The target is an autophagy-related protein from Pentapetalae.

Target sequence: MGKATAKRFKEEFTLEQRVQESRDMIAKHPDRVPVVAERYKKSDLPDLDKKKFLVPRDMPVGQFIRTLSGRLGVDPGKAMFVFVGNTLPQISSTIESVYNSYKEEDGFLYMCYGTENTFGSL

Starting binder sequence: MSEREKALMEILKELLKQVQERLNSLIKLIAEGKATEEDMKELRRYMSLYQRLQDFYFYMFFNDPGKYKLKTVEEEEEEEEEEEERRRRRR

A model of the two together, with the target as the first chain:
């Protein structure tokens, strides 16, 4: 169960702070990439209490989704989707591949999670 | 993995790719305010199909839960602190 009104990572930290943190994370953990996972603003899923992840480079996107869904307590029969910039990444791709394609200037990959109802909220 | 299983895996990966590409096209139309009612019906069908294909793909090919460890920064820091404490106590 997340906080009722969690701040976005970019609202909480300056660009300089975020750049320094991603650099430190990568330097300390070269086999991993820094990922920020946040709830889609209109989703009914809970917010994550801690949103910064050190994700193994070779981890498939699909496994990341499964593991994140388990942390959130989403029933196995319900779909949870993860977005990168309004795009569903291929679940067979590695996190490293997605990171290299979509990392932002601060060195973080931003992922947004939601349910199928995400699209009905337009 | 047998030759038949490899062929099945590649077919499933290609099908997932095509479904994801169509979903991403529909999501773009929604974001642009151009989605029709037929686009919304198609989106619902493809989301359902995607979920079923994803579940099948995970069932068949992602069955080693110990291979990948997903940790927050805070969890990694806690483990490092616990390791340091254990080293100090080992005397």
């Amino acid at each position: 169960m997340g906080k009722a009104t969690a701040k976005r990572f970019k609202e909480e930290f300056t660009l300089e702070q975020r750049v320094q943190e991603s650099r430190d994370m990568i330097a300390k953990h070269p086999d991993r990439v820094p990922v920020v996972a946040e709830r889609y603003k209109k989703s009914d899923l809970p917010d994550l209490d801690k949103k910064k992840f050190l994700v193994p480079r070779d981890m498939p996107v699909g496994q990341f989704i499964r593991t994140l869904s388990g942390r959130l307590g989403v029933d196995p029969g319900k779909a949870m989707f993860v977005f990168v910039g309004n795009t569903l990444p291929q679940i067979s791709s590695t996190i490293e591949s997605v990171y290299n394609s979509y990392k932002e200037e601060d060195g973080f990959l931003y992922m947004c999670y939601g349910t199928e109802n995400t699209f009905g909220s337009l | 993995m047998s030759e038949r299983e490899k062929a099945l895996m590649e077919i499933l990966k290609e099908l997932l790719k095509q479904v994801q590409e169509r979903l991403n096209s529909l999501i773009k139309l929604i974001a642009e305010g151009k989605a029709t009612e037929e686009d919304m019906k198609e989106l619902r069908r493809y989301m359902s199909l995607y979920q079923r294909l994803q579940d099948f793909y995970f069932y068949m090919f992602f069955n080693d839960p110990g291979k990948y460890k997903l940790k927050t920064v805070e969890e990694e820091e806690e483990e490092e602190e616990e390791e340091e404490e254990r080293r100090r106590r080992r005397r």

All structures and binding effects here are computed rather than measured, and could be mistaken.

We begin with K17Y+V73T. Binder Lys17 rests against target Gln90, while Val73 touches target Met25, Lys52 and Leu54 and pairs its backbone with that of Lys52. The predicted verdict on binding is no real change, so the starting design remains the running best. Tyr17 and Thr73 keep the same partners. Threonine has nearly the shape of valine, which probably makes it an easy substitute.

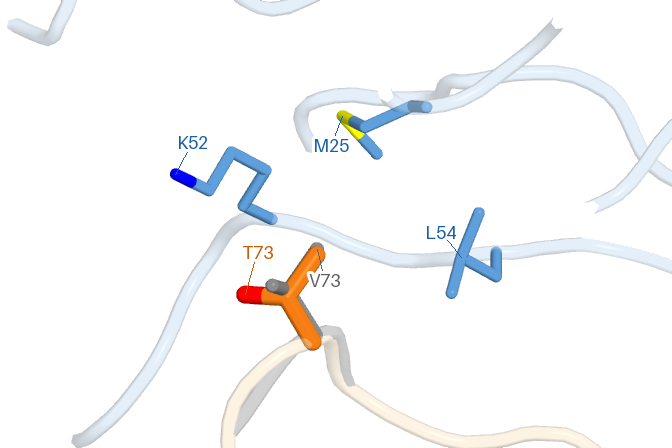
V73T beside target Met25, Lys52 and Leu54, with the old side chain gray, the new one orange and target residues blue. Throughout, dashed lines are the polar contacts of just the one model drawn; a bond that most other predictions lack is treated as absent in the text.

Next comes L16I+F62G. Binder Leu16 touches target Ile91, and Phe62 touches target Pro60. If these mutations were made, binding would probably be much the same, so we leave them out. Ile16 still reaches Ile91, while Gly62 has no lasting contact. The ring seems dispensable in this design, though a new contact between binder Lys13 and target Ser92 may compensate.

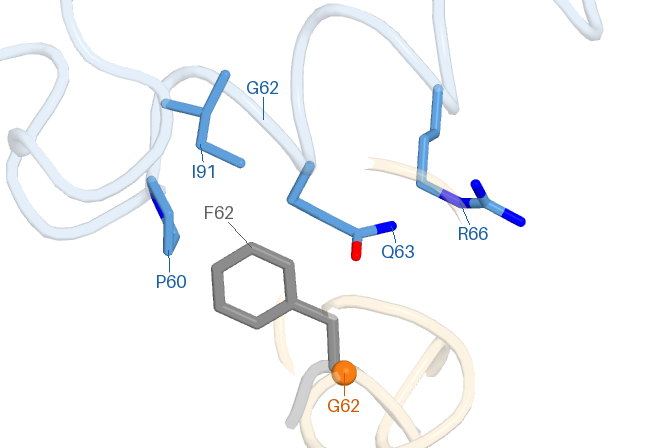
F62G with target Pro60, Gly62, Gln63, Arg66 and Ile91.

In K71L+E76Q, binder Lys71 starts out hydrogen-bonded to target Leu54, backbone to backbone, and Glu76 lies against target His29 and Leu54. There is reason to expect neither stronger nor weaker binding, and the running best stands. Both replacements keep those contacts. A backbone bond can survive a change of side chain, and Glu76 apparently does not depend on its charge.

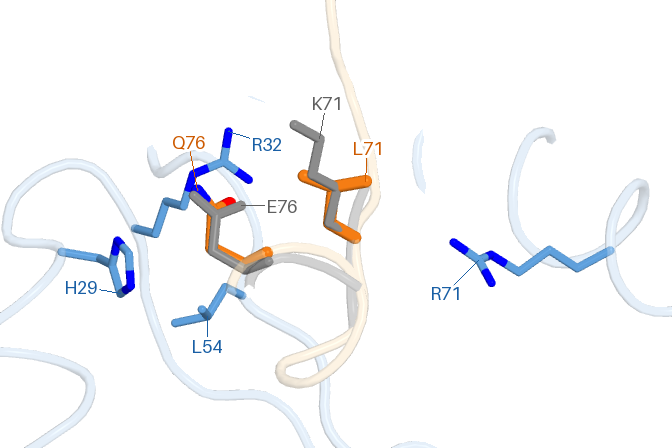
K71L+E76Q near target His29, Arg32, Leu54 and Arg71.

Now take Q20R+F58I. Binder Gln20 hydrogen-bonds to the backbone of target Pro89 and touches Gln90, while Phe58 covers target Gly62, Arg66 and Ile91. In the prediction, this pair seems to help binding, and it becomes the running best.

Arg20 bonds to the backbone of target Leu88 and lies along Leu88 and Gln90. Ile58 keeps Gly62 and Arg66 but gives up Ile91, and binder Gln54 gains a hydrogen bond to the backbone of target Met80. Arginine's reach and a smaller residue at 58 may seat the helices better, but we cannot divide the credit.

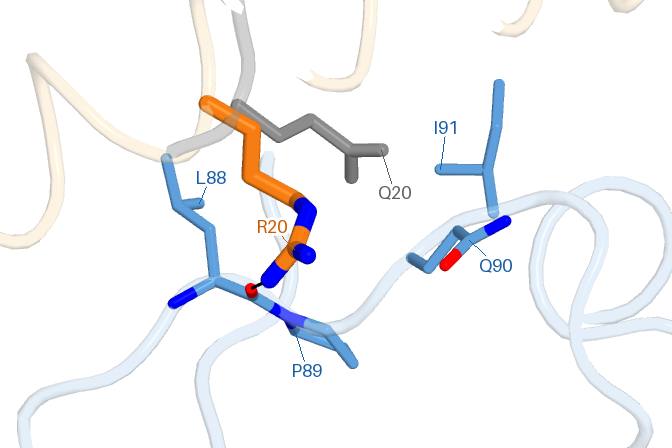
Q20R with target Leu88, Pro89, Gln90 and Ile91.

On that design we try Y57K+F62A. Binder Tyr57 leans on target Ile91 and Ser92. Phe62 now touches target Pro60, Gly62 and Gln63, and its backbone bonds to Arg66. The computed call is a large loss of binding, and the pair is dropped. Lys57 only grazes its partners, Ala62 has no stable contact, and binder Leu16 loses Ile91. Uncovering that hydrophobic target residue may be costly, although Phe62 also had more to lose here than in the starting design.

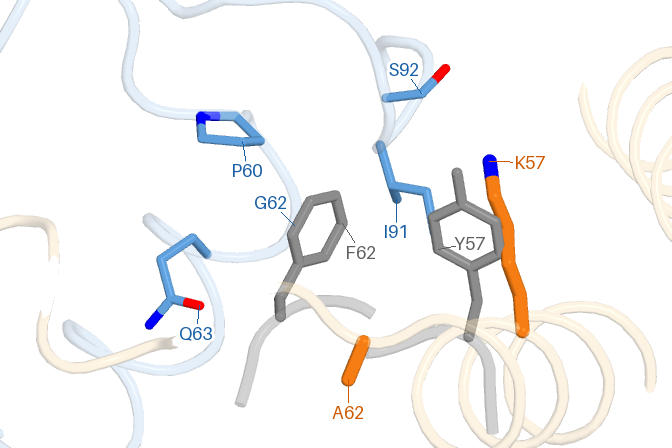
Y57K+F62A with target Pro60, Gly62, Gln63, Ile91 and Ser92.

The next step is I30A+Y57F. Binder Ile30 touches target Leu122, and Tyr57 again starts against target Ile91 and Ser92. With these mutations, binding would probably be about unchanged, so we keep the running best. Ala30 hardly reaches Leu122, but Phe57 holds both its partners. Taken with the lysine result, this suggests that the ring at 57 matters more than its hydroxyl.

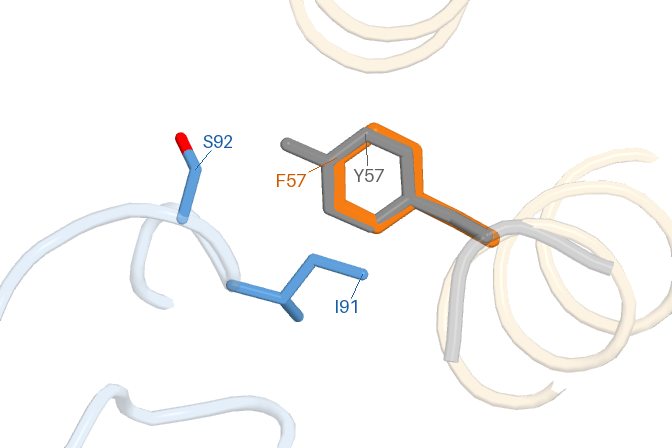
Y57F against target Ile91 and Ser92.

E75P+E80D changes two acidic binder residues: Glu75 forms a salt bridge with target Arg71, and Glu80 forms one with target Lys28. We have reason to expect weaker binding, and neither mutation is kept. Both new residues lack steady contacts, and the backbone of binder Leu70 loses its bond to Arg71. Proline removes a charge and can disturb a helix, while aspartate may be too short to reach the lysine.

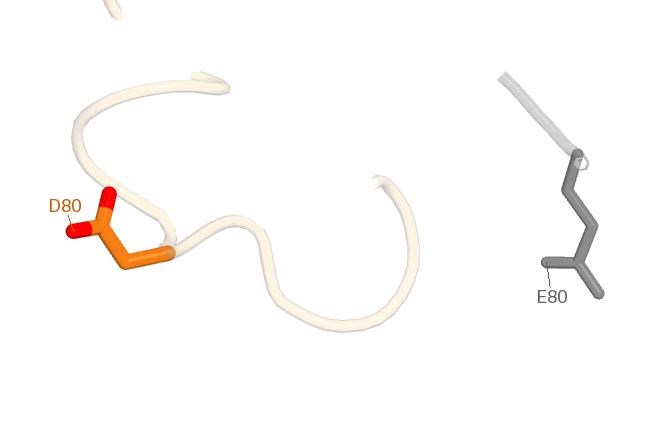
E80D, with the old binder laid onto the new pose and no target residue close enough to draw.

In the binder's loop we try D64M+K69D. Asp64 only brushes target Gln63 and Arg66, and the backbone of Lys69 bonds to target Arg32. This pair seems to hurt predicted binding and is set aside. Met64 makes little contact, and Asp69 keeps the backbone bond, so these positions do not explain the result. Binder Phe62 does lose target Gln63 and Arg66, which may reflect a shift in the loop.

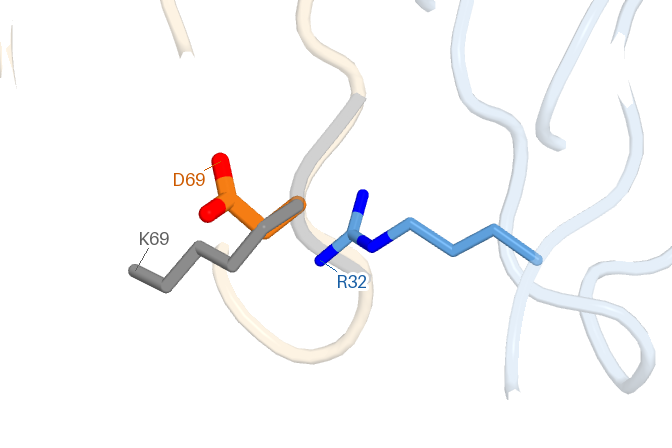
K69D beside target Arg32.

Consider Y50T+L70I. Binder Tyr50 touches target Phe81 and Leu88. Leu70 sits among target Phe53, Val55, Phe64 and Thr67, with its backbone bonded to Arg71. The binding call is a large predicted loss, so the running best stays.

Thr50 reaches only Phe81, and binder Gln54 loses its bond to target Met80. Ile70 keeps leucine's partners and adds target Met59 and Leu68, but binder Lys69 lets go of target Arg32. Threonine may be too small, or isoleucine's branching may strain the loop despite the added contacts.

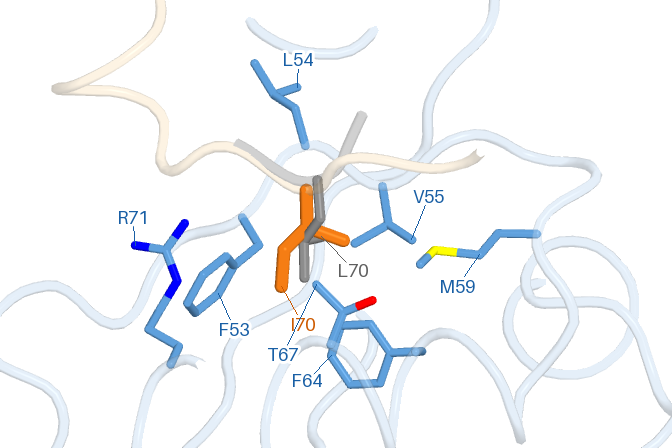
L70I among target Phe53, Leu54, Val55, Met59, Phe64, Thr67 and Arg71.

We turn to R20S+P65F. Binder Arg20 lies along target Leu88 and Gln90, bonded to the Leu88 backbone, while Pro65 scarcely meets target Gln63 and Arg66. Were these mutations made, binding would probably suffer, so we pass over them. Ser20 bonds to Gln90 but loses Leu88, and Phe65 settles against Arg66. Serine is likely too short to do arginine's job, though removing the proline could also loosen the loop.

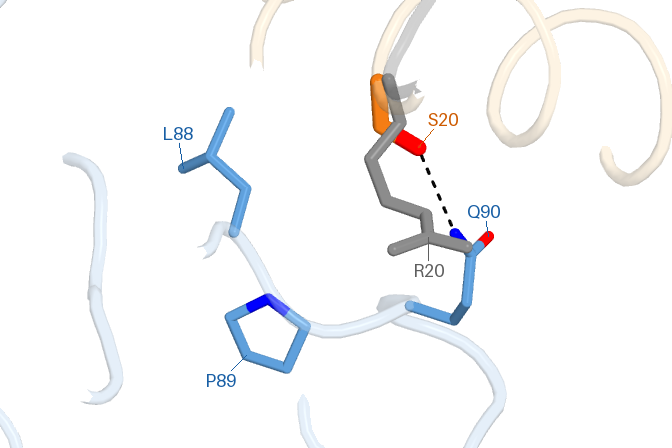
R20S with target Leu88, Pro89 and Gln90.

F62A+L70R replaces binder Phe62, which rests by target Pro60, Gly62 and Gln63, and Leu70, which occupies the pocket around target Phe53, Val55 and Phe64. The expectation is far weaker binding, and the pair is discarded. Ala62 only skims Gln63, and Arg70 leaves the pocket for target Pro56. Binder Lys69 and Lys71 lose their backbone bonds to the target as well. A charge is hard to bury among hydrophobic residues, so arginine plausibly unseats the loop, with Ala62 perhaps adding to the cost.

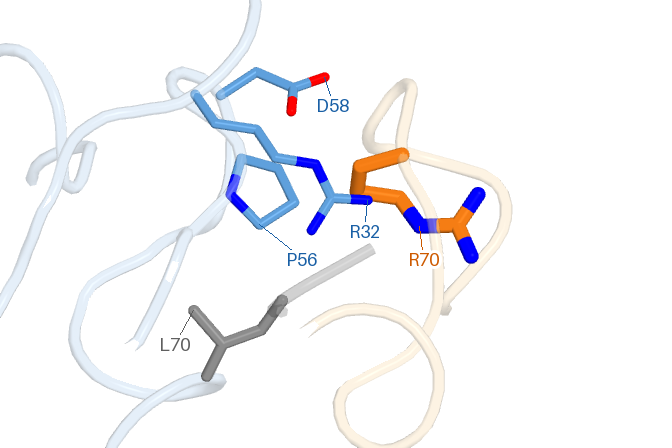
L70R near target Arg32, Pro56 and Asp58, with the old binder laid onto the new pose.

Then we have Y50L+E75Q. Binder Tyr50 spans target Phe81 and Leu88, and Glu75 pairs with the charge of target Arg71. These mutations appear to hurt binding in the model and are not carried forward. Like threonine, Leu50 loses Leu88, and again the bond from binder Gln54 to target Met80 disappears. Gln75 reaches Arg71 with only a neutral hydrogen bond. Both the tyrosine's reach and the glutamate's charge may matter, but neither is changed alone.

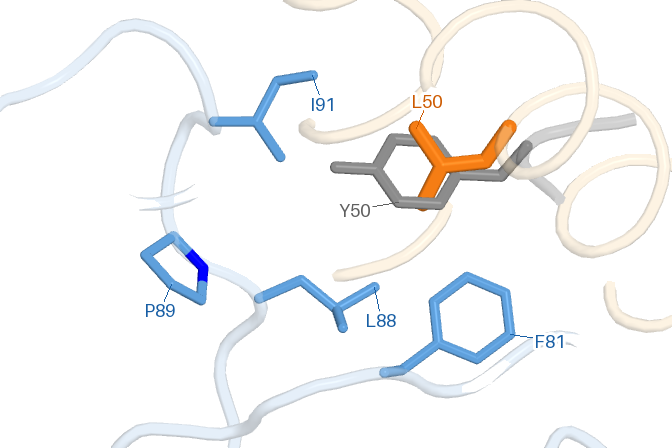
Y50L with target Phe81, Leu88, Pro89 and Ile91.

For K13N+V73Y, binder Lys13 starts against target Ser92, and Val73 against target Met25, Lys52 and Leu54. The computed call on binding is essentially no change, and the running best holds. Asn13 has only a faint contact with Ser92, while Tyr73 keeps valine's partners and its backbone bond to Lys52. Since threonine is also tolerated, this site seems accommodating about side-chain size.

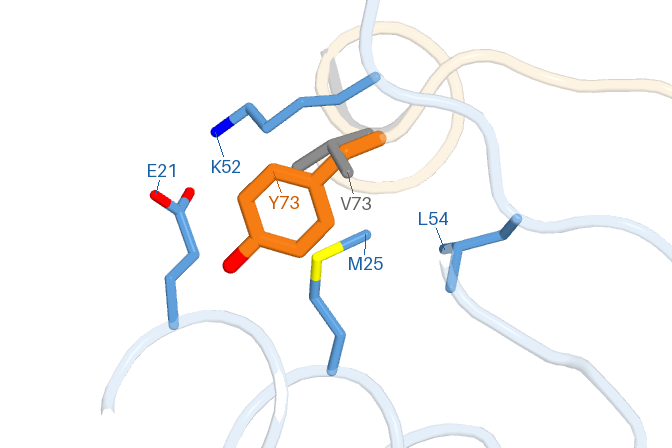
V73Y with target Glu21, Met25, Lys52 and Leu54.

Next is Y68W+L70A. Binder Tyr68 lies across target Asp58, Met59, Pro60 and Gln63, and Leu70 fills the neighboring hydrophobic pocket. If we made these mutations, binding would probably be compromised, so we keep neither. Trp68 retains those partners and adds hydrogen bonding to Asp58. Ala70 touches target Val55, Met59 and Phe64 but loses Phe53 and Thr67. An underfilled pocket may outweigh whatever the tryptophan offers.

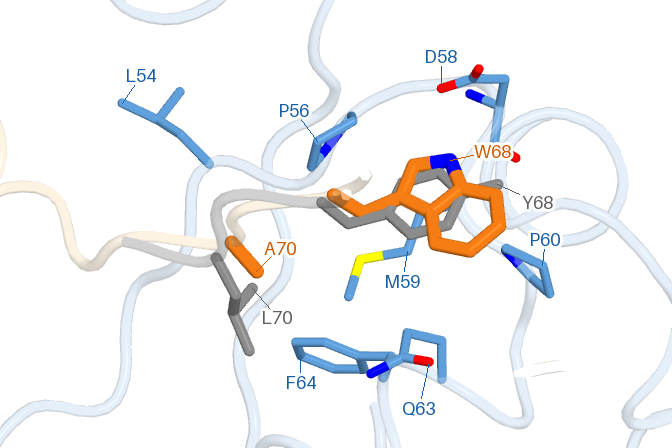
Y68W+L70A with target Leu54, Pro56, Asp58, Met59, Pro60, Gln63 and Phe64.

Now comes I27V+I58L. Binder Ile27 touches target Asn86, Leu88 and Phe119, and Ile58 touches target Gly62 and Arg66. There is reason to expect much weaker binding, and the running best is unchanged. Val27 keeps only Phe119. Leu58 adds Gln63, but binder Phe62 loses Gly62 and Gln63, and binder Gln54 loses its bond to target Met80. Even these conservative mutations may spoil a close fit, through shorter reach at 27, different branching at 58, or both.

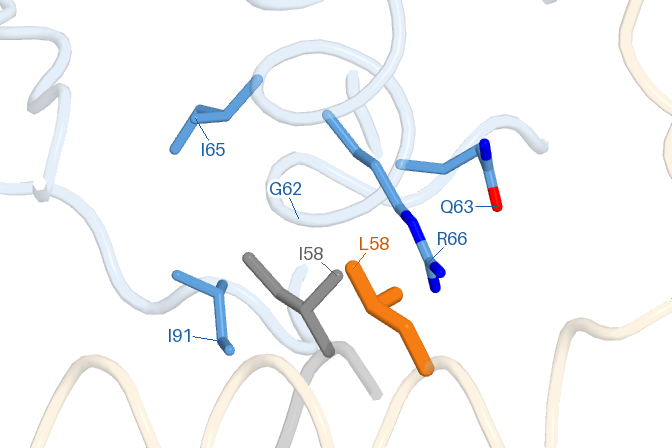
I58L with target Gly62, Gln63, Ile65, Arg66 and Ile91.

We move to Q51G+F62L. Binder Gln51 touches target Ala79, while Phe62 contacts target Pro60, Gly62 and Gln63 and bonds through its backbone to Arg66. This pair seems to help predicted binding, and it becomes the running best.

Gly51 only grazes target Ala79 and Phe81, Leu62 keeps Pro60 and Gly62, and binder Met47 gains target Glu116. Smaller side chains may let the helix settle more comfortably, but the contacts do not clearly explain the gain or say which mutation supplies it.

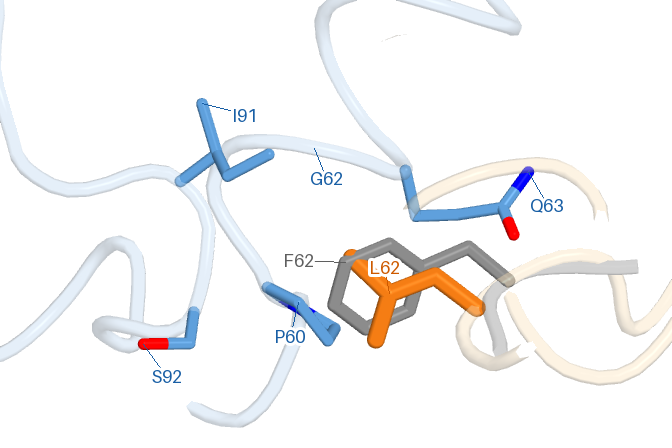
F62L with target Pro60, Gly62, Gln63, Ile91 and Ser92.

The best design overall therefore carries Q20R+Q51G+F58I+F62L. It has a confidently modelled interface and is predicted to bind far better than the starting design.

Final binder sequence: MSEREKALMEILKELLKQVRERLNSLIKLIAEGKATEEDMKELRRYMSLYGRLQDFYIYMFLNDPGKYKLKTVEEEEEEEEEEEERRRRRR

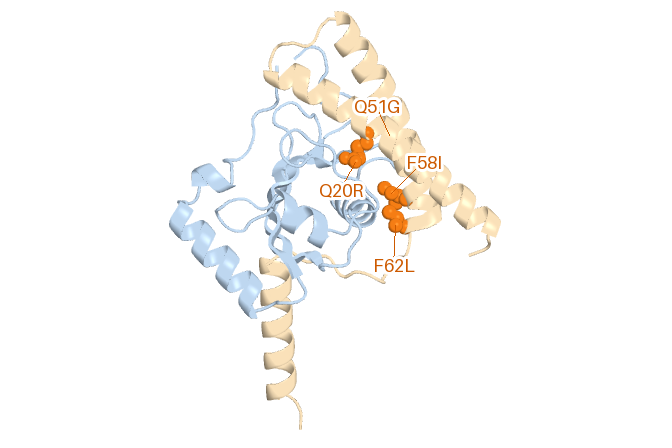
The whole final complex, with the target pale blue, the binder pale orange and side chains that differ from the start as orange spheres.

So what does this target want? Because the mutations come in pairs, preferences at single positions are inferences. The predictions favor a loop anchored by binder Leu70 in the pocket of target Phe53, Val55, Phe64 and Thr67. Backbone bonds from binder 71 and 73 to target Leu54 and Lys52 hold the adjoining stretch and tolerate varied side chains. Nearby, an acidic residue at binder 75 is favored opposite target Arg71.

On the binder's first two helices, the predictions favor a long hydrogen-bond donor, Arg20, reaching target Leu88, with Ile27 alongside. They favor aromatic rings at 50, against target Phe81 and Leu88, and at 57, against target Ile91. The medium-sized hydrophobic residues Ile58 and Leu62 suit the surface around target Gly62, and binder Gln54 is best left bonded to target Met80. Binder position 51 can be as small as glycine, and 13, 17, 30 and 76 look forgiving.

The predictions argue against shrinking binder 20, 27 or 50, placing a charge at 57 or 70, underfilling the pocket at 70, or removing the charge at 75. They also advise against assuming that leucine and isoleucine are interchangeable at 58 or 70.